Student: The target is a DUF1844 domain-containing protein from Bacteria, and the starting binder is a nanobody.
Target sequence: MVEGKSNQESKVYTQTFLGLVQSIAAAGMAQLGKMANPVTGKVEKNLEQAQSSIAMLEMLKAKTKSNLDKNEETVLDTVLTNLRLNFVEEAKKSQEKPSKSEDTKKEPAKEKDAKSEQG
Starting nanobody: QVQLQESGGGLVQAGGSLRLSCAASGRDFSDYSVGWFRQAPGKEREFVAAVSGSRGVTYNADSVKGRFTISRDNAKNTVSLQMNSLKPEDTAVYYCAAWRWDPSRGRLLLYWGQGTQVTVSS
What is this target like, and where does the nanobody sit on it?

Tutor: The modelled site is mostly helical. One helix presents Thr74, Thr78, Thr81, Asn82, Leu85, Val88 and Glu89, a stripe of small polar and greasy side chains with acidic residues around it: Glu73, Asp77 and, just past the helix, Glu96. Beside it lies a greasy pocket of Ala25, Ala26, Met29 and Met35. The binder's CDR3 covers Thr78 and Asn82 with Trp99, Leu108 and Leu110, and puts Trp101 in the pocket. Its CDR2 covers the Leu85 to Glu96 end, where Arg55 pairs with Glu96. Residues are numbered sequentially along each chain, not by an antibody scheme. The structures and the effects of mutations are all computed, and no experiment has confirmed them.

Student: Let me start in CDR3, then. What does L108V do, trading one greasy side chain for a shorter one?

Tutor: This candidate is predicted to bind much more weakly, so the working design stays as it is. The binder's Leu108 rests on the target's Thr78, Val79 and Asn82. With Val108 the model no longer places the nanobody with confidence, so there are no new contacts to compare. Perhaps the shorter side chain fills too little of the space between those three residues.

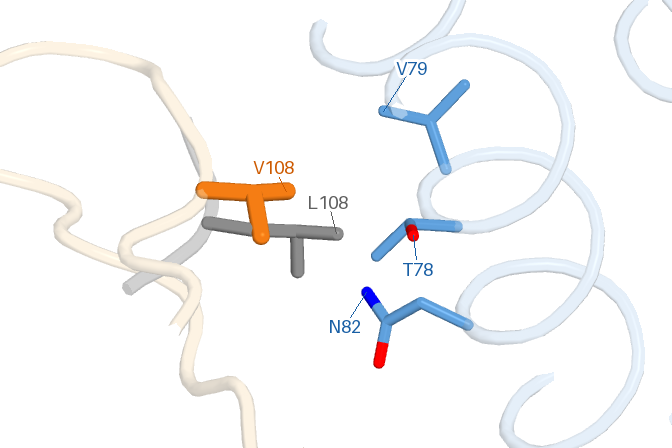
Close-up of L108V, with the old side chain in gray, the new one in orange and target residues Thr78, Val79 and Asn82 in blue. These views use one predicted model apiece and draw its polar contacts as dashes; a bond that most other predictions lack is treated as absent in the text.

Student: Now CDR2. Ala50 is small and sits against the target's Leu85. What about A50I?

Tutor: It scores far below the working design, which is kept. Ala50 makes a modest greasy contact with Leu85, and isoleucine could in principle offer more of the same. Instead, the predicted complex loses its definition. A likely reason is size: a branched side chain may not fit where a single methyl group did.

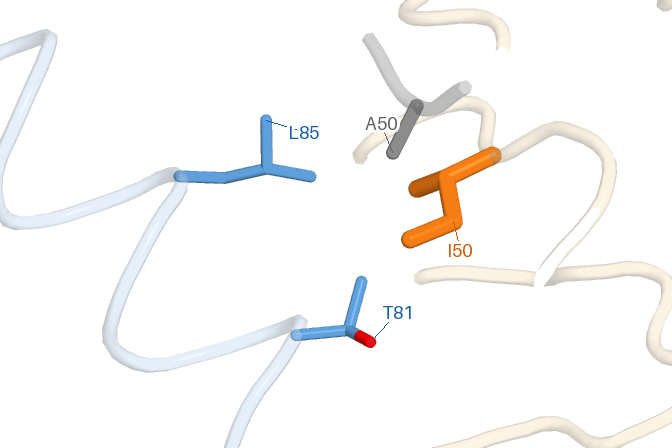
Close-up of A50I, with target residues Thr81 and Leu85.

Student: Methionine is long but flexible. Would A50M fare differently at that position?

Tutor: No, it too is predicted to bind much more weakly, and Ala50 remains. Again the model cannot settle on a binding position, so the Leu85 contact has no reliable replacement. Flexibility does not appear to rescue the extra bulk, which fits the idea that this spot is tight.

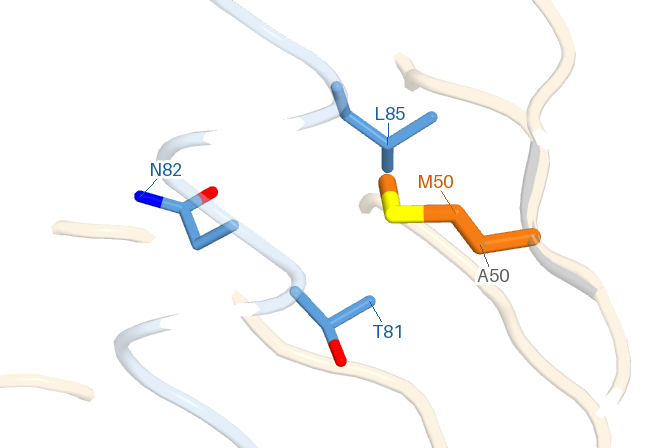
Close-up of A50M, the variant laid onto the earlier design's pose, with target residues Thr81, Asn82 and Leu85.

Student: Back to CDR3, near the edge of the methionine pocket. What happens with P103T?

Tutor: This candidate is predicted to bind more tightly, and P103T joins the working design. Pro103 only grazes the target's Lys34 and Met35, whereas Thr103 settles against Met35. Elsewhere, the binder's Arg55 moves its salt bridge from Glu96 to Glu89. The added Met35 contact may contribute, but the contacts cannot say how much of the gain comes from it and how much from the Arg55 shift.

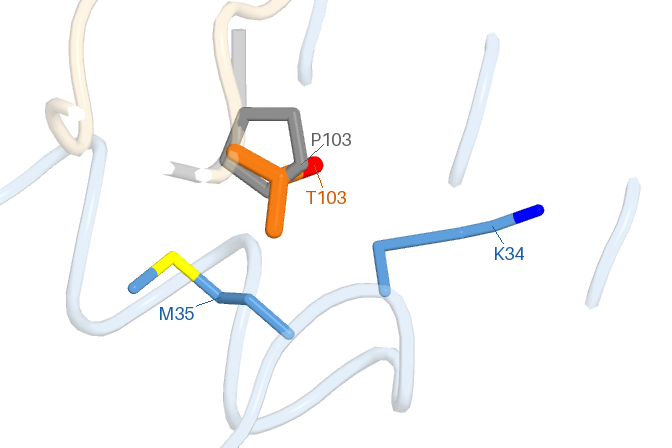
Close-up of P103T, with target residues Lys34 and Met35.

Student: Leu108 again, but with a polar side chain of similar length: L108Q?

Tutor: It scores far below the working design, so Leu108 stays. Gln108 does gain a hydrogen bond to Thr78 and still touches Thr78 and Val79, but its contact with Asn82 is gone, and so is Thr103's contact with Met35. One new hydrogen bond evidently does not compensate in the prediction. Taken with L108V, this suggests the position wants a side chain that is both greasy and as long as leucine.

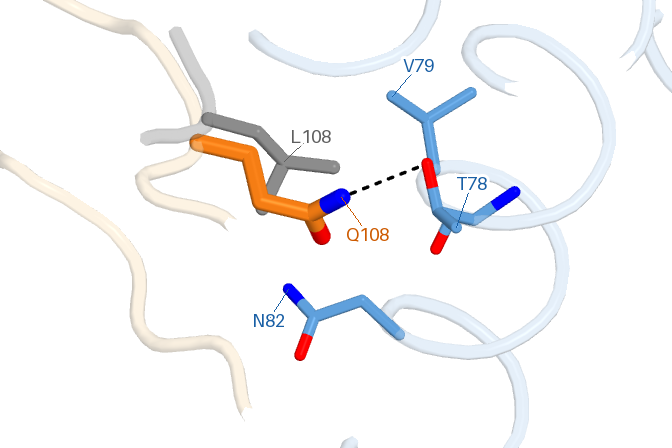
Close-up of L108Q, with target residues Thr78, Val79 and Asn82.

Student: Arg55 in CDR2 now has its salt bridge with Glu89. What if R55M takes the charge away?

Tutor: The two are predicted to bind about equally well, so the mutation is not carried forward. Met55 gives up the salt bridge but still lies against Glu89, and its backbone now hydrogen-bonds to that residue. Farther off, the binder's Glu44 gains a hydrogen bond to Ser66. These gains may roughly offset the lost charge pairing.

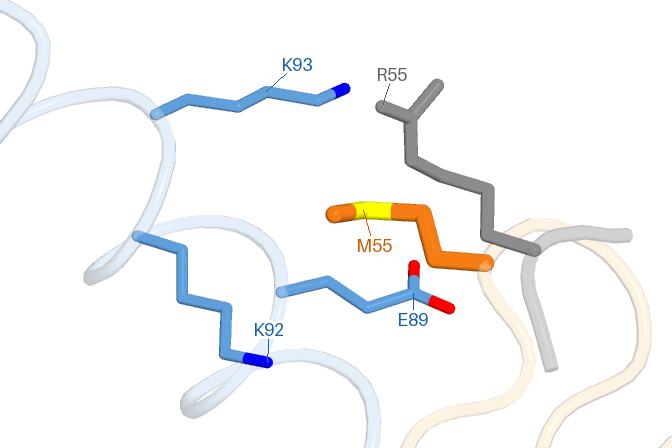
Close-up of R55M, with target residues Glu89, Lys92 and Lys93.

Student: Trp99 looks like a major contact, touching Thr78, Thr81 and Asn82 and hydrogen-bonding to Asn82. What does W99L do?

Tutor: It is predicted to bind more tightly, and W99L is carried forward. That is surprising from the contacts at this position, since Leu99 keeps only Thr78 and loses the hydrogen bond to Asn82. The one listed gain is that the binder's Trp112 now reaches Thr78 as well. A smaller side chain may let the neighbours sit closer, but the contacts only hint at this.

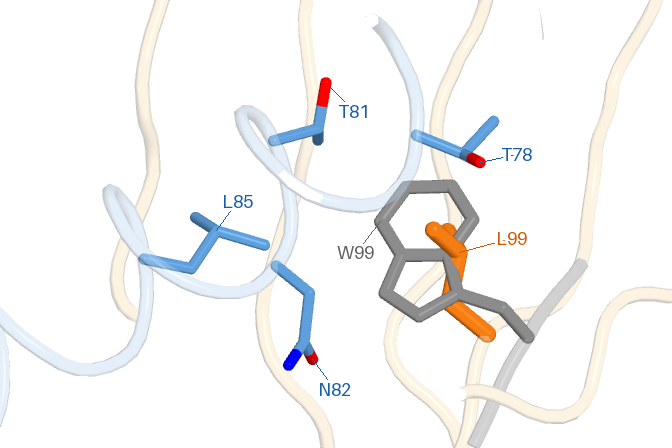
Close-up of W99L, with target residues Thr78, Thr81, Asn82 and Leu85.

Student: Isoleucine has the same atoms as leucine, only branched closer to the backbone. How does L99I do?

Tutor: It scores below the working design, though not by the widest of margins, and Leu99 is kept. The contact moves from Thr78 to Asn82. Ile99 is as greasy as leucine, so the difference is probably one of shape: the branch seems to point the side chain at a more polar neighbour.

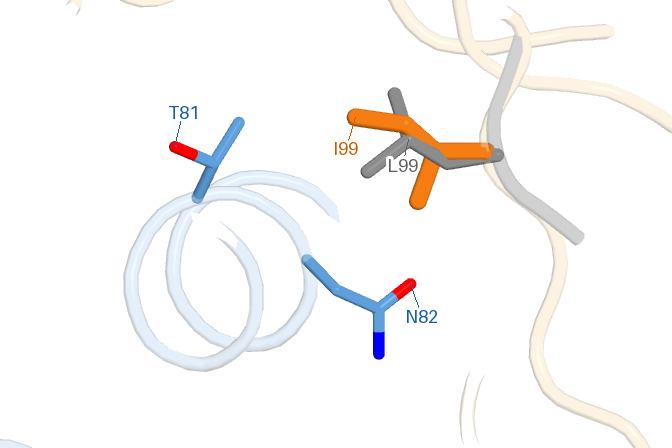
Close-up of L99I, the old binder laid onto the new pose, with target residues Thr81 and Asn82.

Student: We haven't touched CDR1 yet. Ser33 lies close to Leu85. What about S33D?

Tutor: That candidate is predicted to bind much more weakly, and the working design does not change. Ser33 makes only a marginal contact with Leu85, yet with Asp33 the model offers no dependable complex. A negative charge beside a greasy leucine, with no clear partner, is a plausible cause.

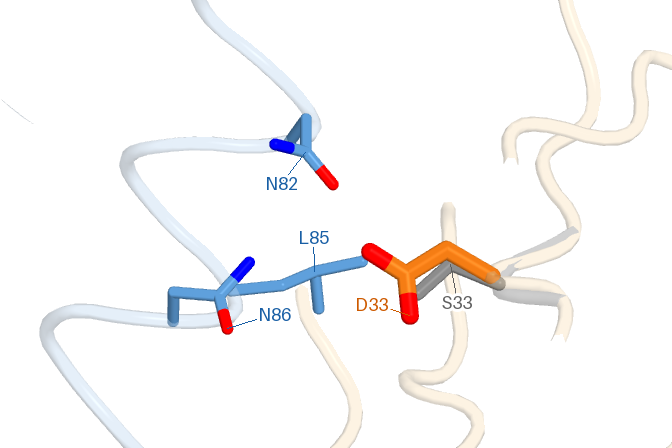
Close-up of S33D, the variant laid onto the earlier design's pose, with target residues Leu85, Asn82 and Asn86.

Student: And an uncharged, aromatic choice at the same place, S33Y?

Tutor: It also falls far below the working design, so serine stays. Tyrosine could have added contact around Leu85, but the predicted arrangement becomes unreliable instead. Charge cannot be the issue this time; the large ring may simply lack room.

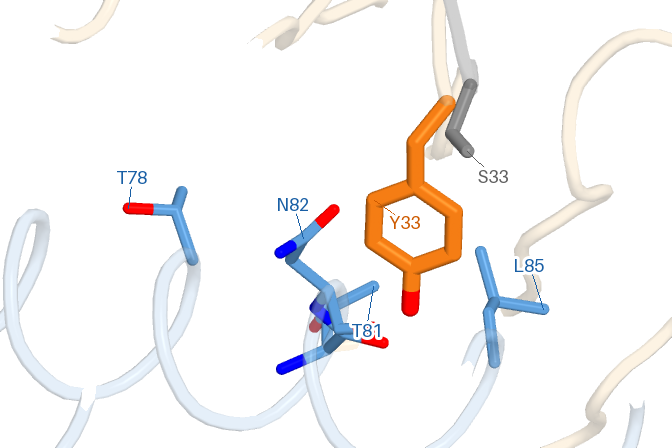
Close-up of S33Y, the variant laid onto the earlier design's pose, with target residues Thr78, Thr81, Asn82 and Leu85.

Student: If leucine can replace tryptophan at 99, can the side chain shrink further, with L99A?

Tutor: Not according to the predictions: L99A scores far below, and Leu99 is retained. Ala99 touches Asn82 rather than Thr78, and the rest of the interface shifts. Phe37 loses Thr78, Glu44 trades Glu73 for Lys65, and Thr103 lets go of Met35. Ser33 does gain a hydrogen bond to Asn82, and Leu108 gains one from its backbone to Gln22, but these don't make up the difference. Alanine is probably too small to hold this part of CDR3 in place.

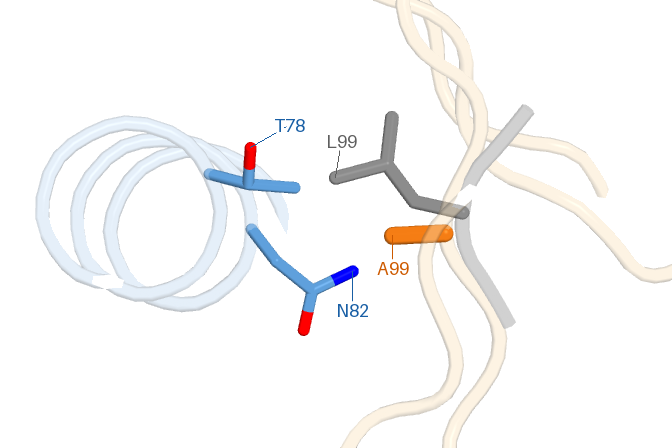
Close-up of L99A, with target residues Thr78 and Asn82.

Student: Val57 in CDR2 rests on Val88 and Glu89. What does V57P do?

Tutor: It is predicted to bind much more weakly, so Val57 stays. Valine's contacts with Val88 and Glu89 have no trustworthy counterpart in the new model. Proline is still greasy, but it restricts the backbone, and that may disturb the loop's shape.

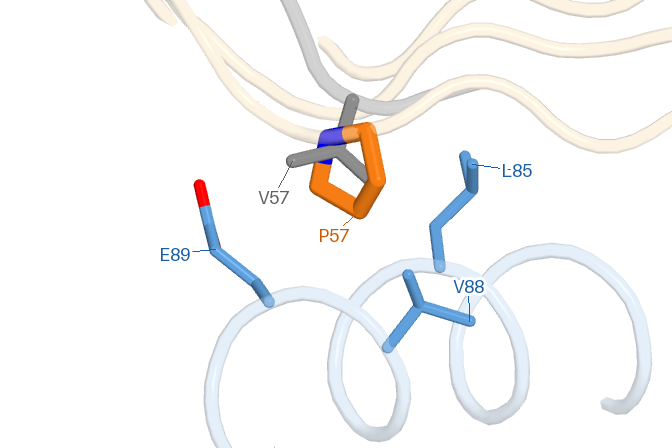
Close-up of V57P, the variant laid onto the earlier design's pose, with target residues Leu85, Val88 and Glu89.

Student: Ser52 is near both Leu85 and Glu89. Could S52L make more of the greasy side?

Tutor: The prediction says otherwise: this candidate scores far below, and the working design keeps Ser52. Serine has only slight contact with those two residues, but leucine leaves the model without a convincing pose. It is both larger and unable to hydrogen-bond through its side chain, a poor match for a place beside acidic Glu89.

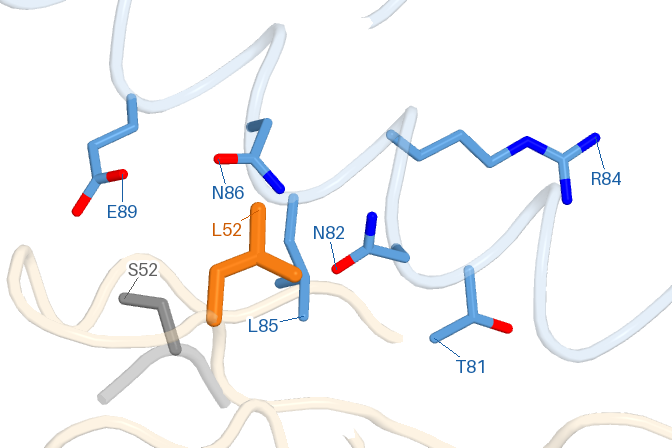
Close-up of S52L, the variant laid onto the earlier design's pose, with target residues Thr81, Asn82, Arg84, Leu85, Asn86 and Glu89.

Student: The last CDR3 leucine, Leu110, touches Thr78. What about L110V?

Tutor: This one is predicted to bind more tightly, and L110V enters the working design. Val110 keeps the contact with Thr78. The only other change listed is the binder's Arg45 coming near the target's Lys70, two positive charges that should not help. So the contacts don't explain the gain; a slightly better fit against Thr78 is possible but not shown.

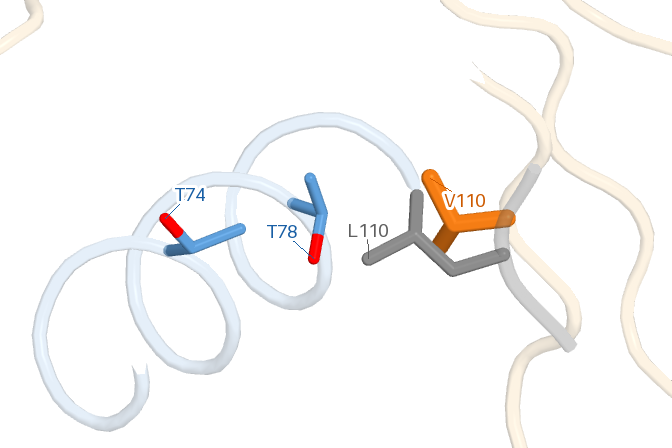
Close-up of L110V, with target residues Thr74 and Thr78.

Student: One more at Ser33: phenylalanine, which is tyrosine without the hydroxyl. How does S33F compare?

Tutor: It scores far below the working design, so Ser33 remains. Phe33 actually makes more contact than serine, touching Thr81, Arg84 and Leu85, but the nanobody sits on the target differently. The ring's bulk has probably displaced it, at the expense of the arrangement that scored well.

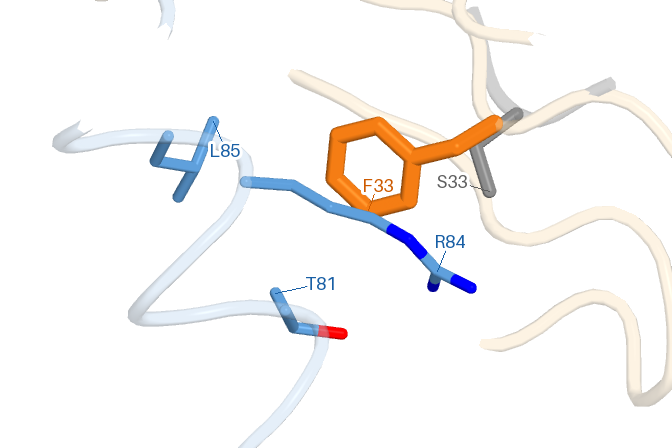
Close-up of S33F, the old binder laid onto the new pose, with target residues Thr81, Arg84 and Leu85.

Student: Where does that leave the working design?

Tutor: The best design carries P103T, W99L and L110V, and is predicted to bind much more tightly than the starting nanobody. In its model, Leu99 touches Thr78, Thr81 and Asn82, and Ser52 hydrogen-bonds to Glu89.
Final nanobody: QVQLQESGGGLVQAGGSLRLSCAASGRDFSDYSVGWFRQAPGKEREFVAAVSGSRGVTYNADSVKGRFTISRDNAKNTVSLQMNSLKPEDTAVYYCAALRWDTSRGRLLVYWGQGTQVTVSS

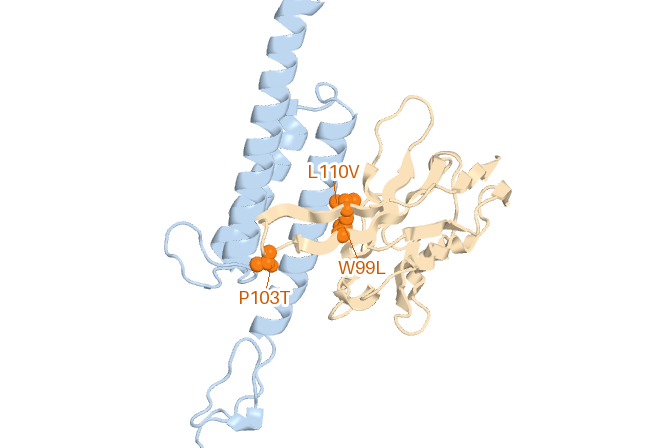
The whole final complex, with the target in pale blue, the binder in pale orange and the side chains that differ from the start as orange spheres.

Student: So what does this target want from a binder?

Tutor: The predictions favor a close-fitting, greasy CDR3 over the Thr78 to Asn82 stretch. Position 108 needs leucine; valine and glutamine both score far below it. Position 99 also does best with leucine: tryptophan and isoleucine score lower, and alanine much lower. Position 110 prefers valine to leucine, for reasons the contacts leave open. At 103, threonine beats proline, perhaps by touching Met35. Trp101 fills the pocket of Ala25, Ala26, Met29 and Met35 throughout, though no mutation tests it.

Nearer Leu85 and Glu89, small is favored. Keep alanine at 50 and serine at 33 and 52, avoiding bulk at all three and negative charge at 33. Keep valine rather than proline at 57. Position 55 is more forgiving, since arginine and methionine score alike there, although that comparison predates W99L and L110V. The broader lesson is that more contact, or one more hydrogen bond, is not expected to help if it disturbs how the whole nanobody sits.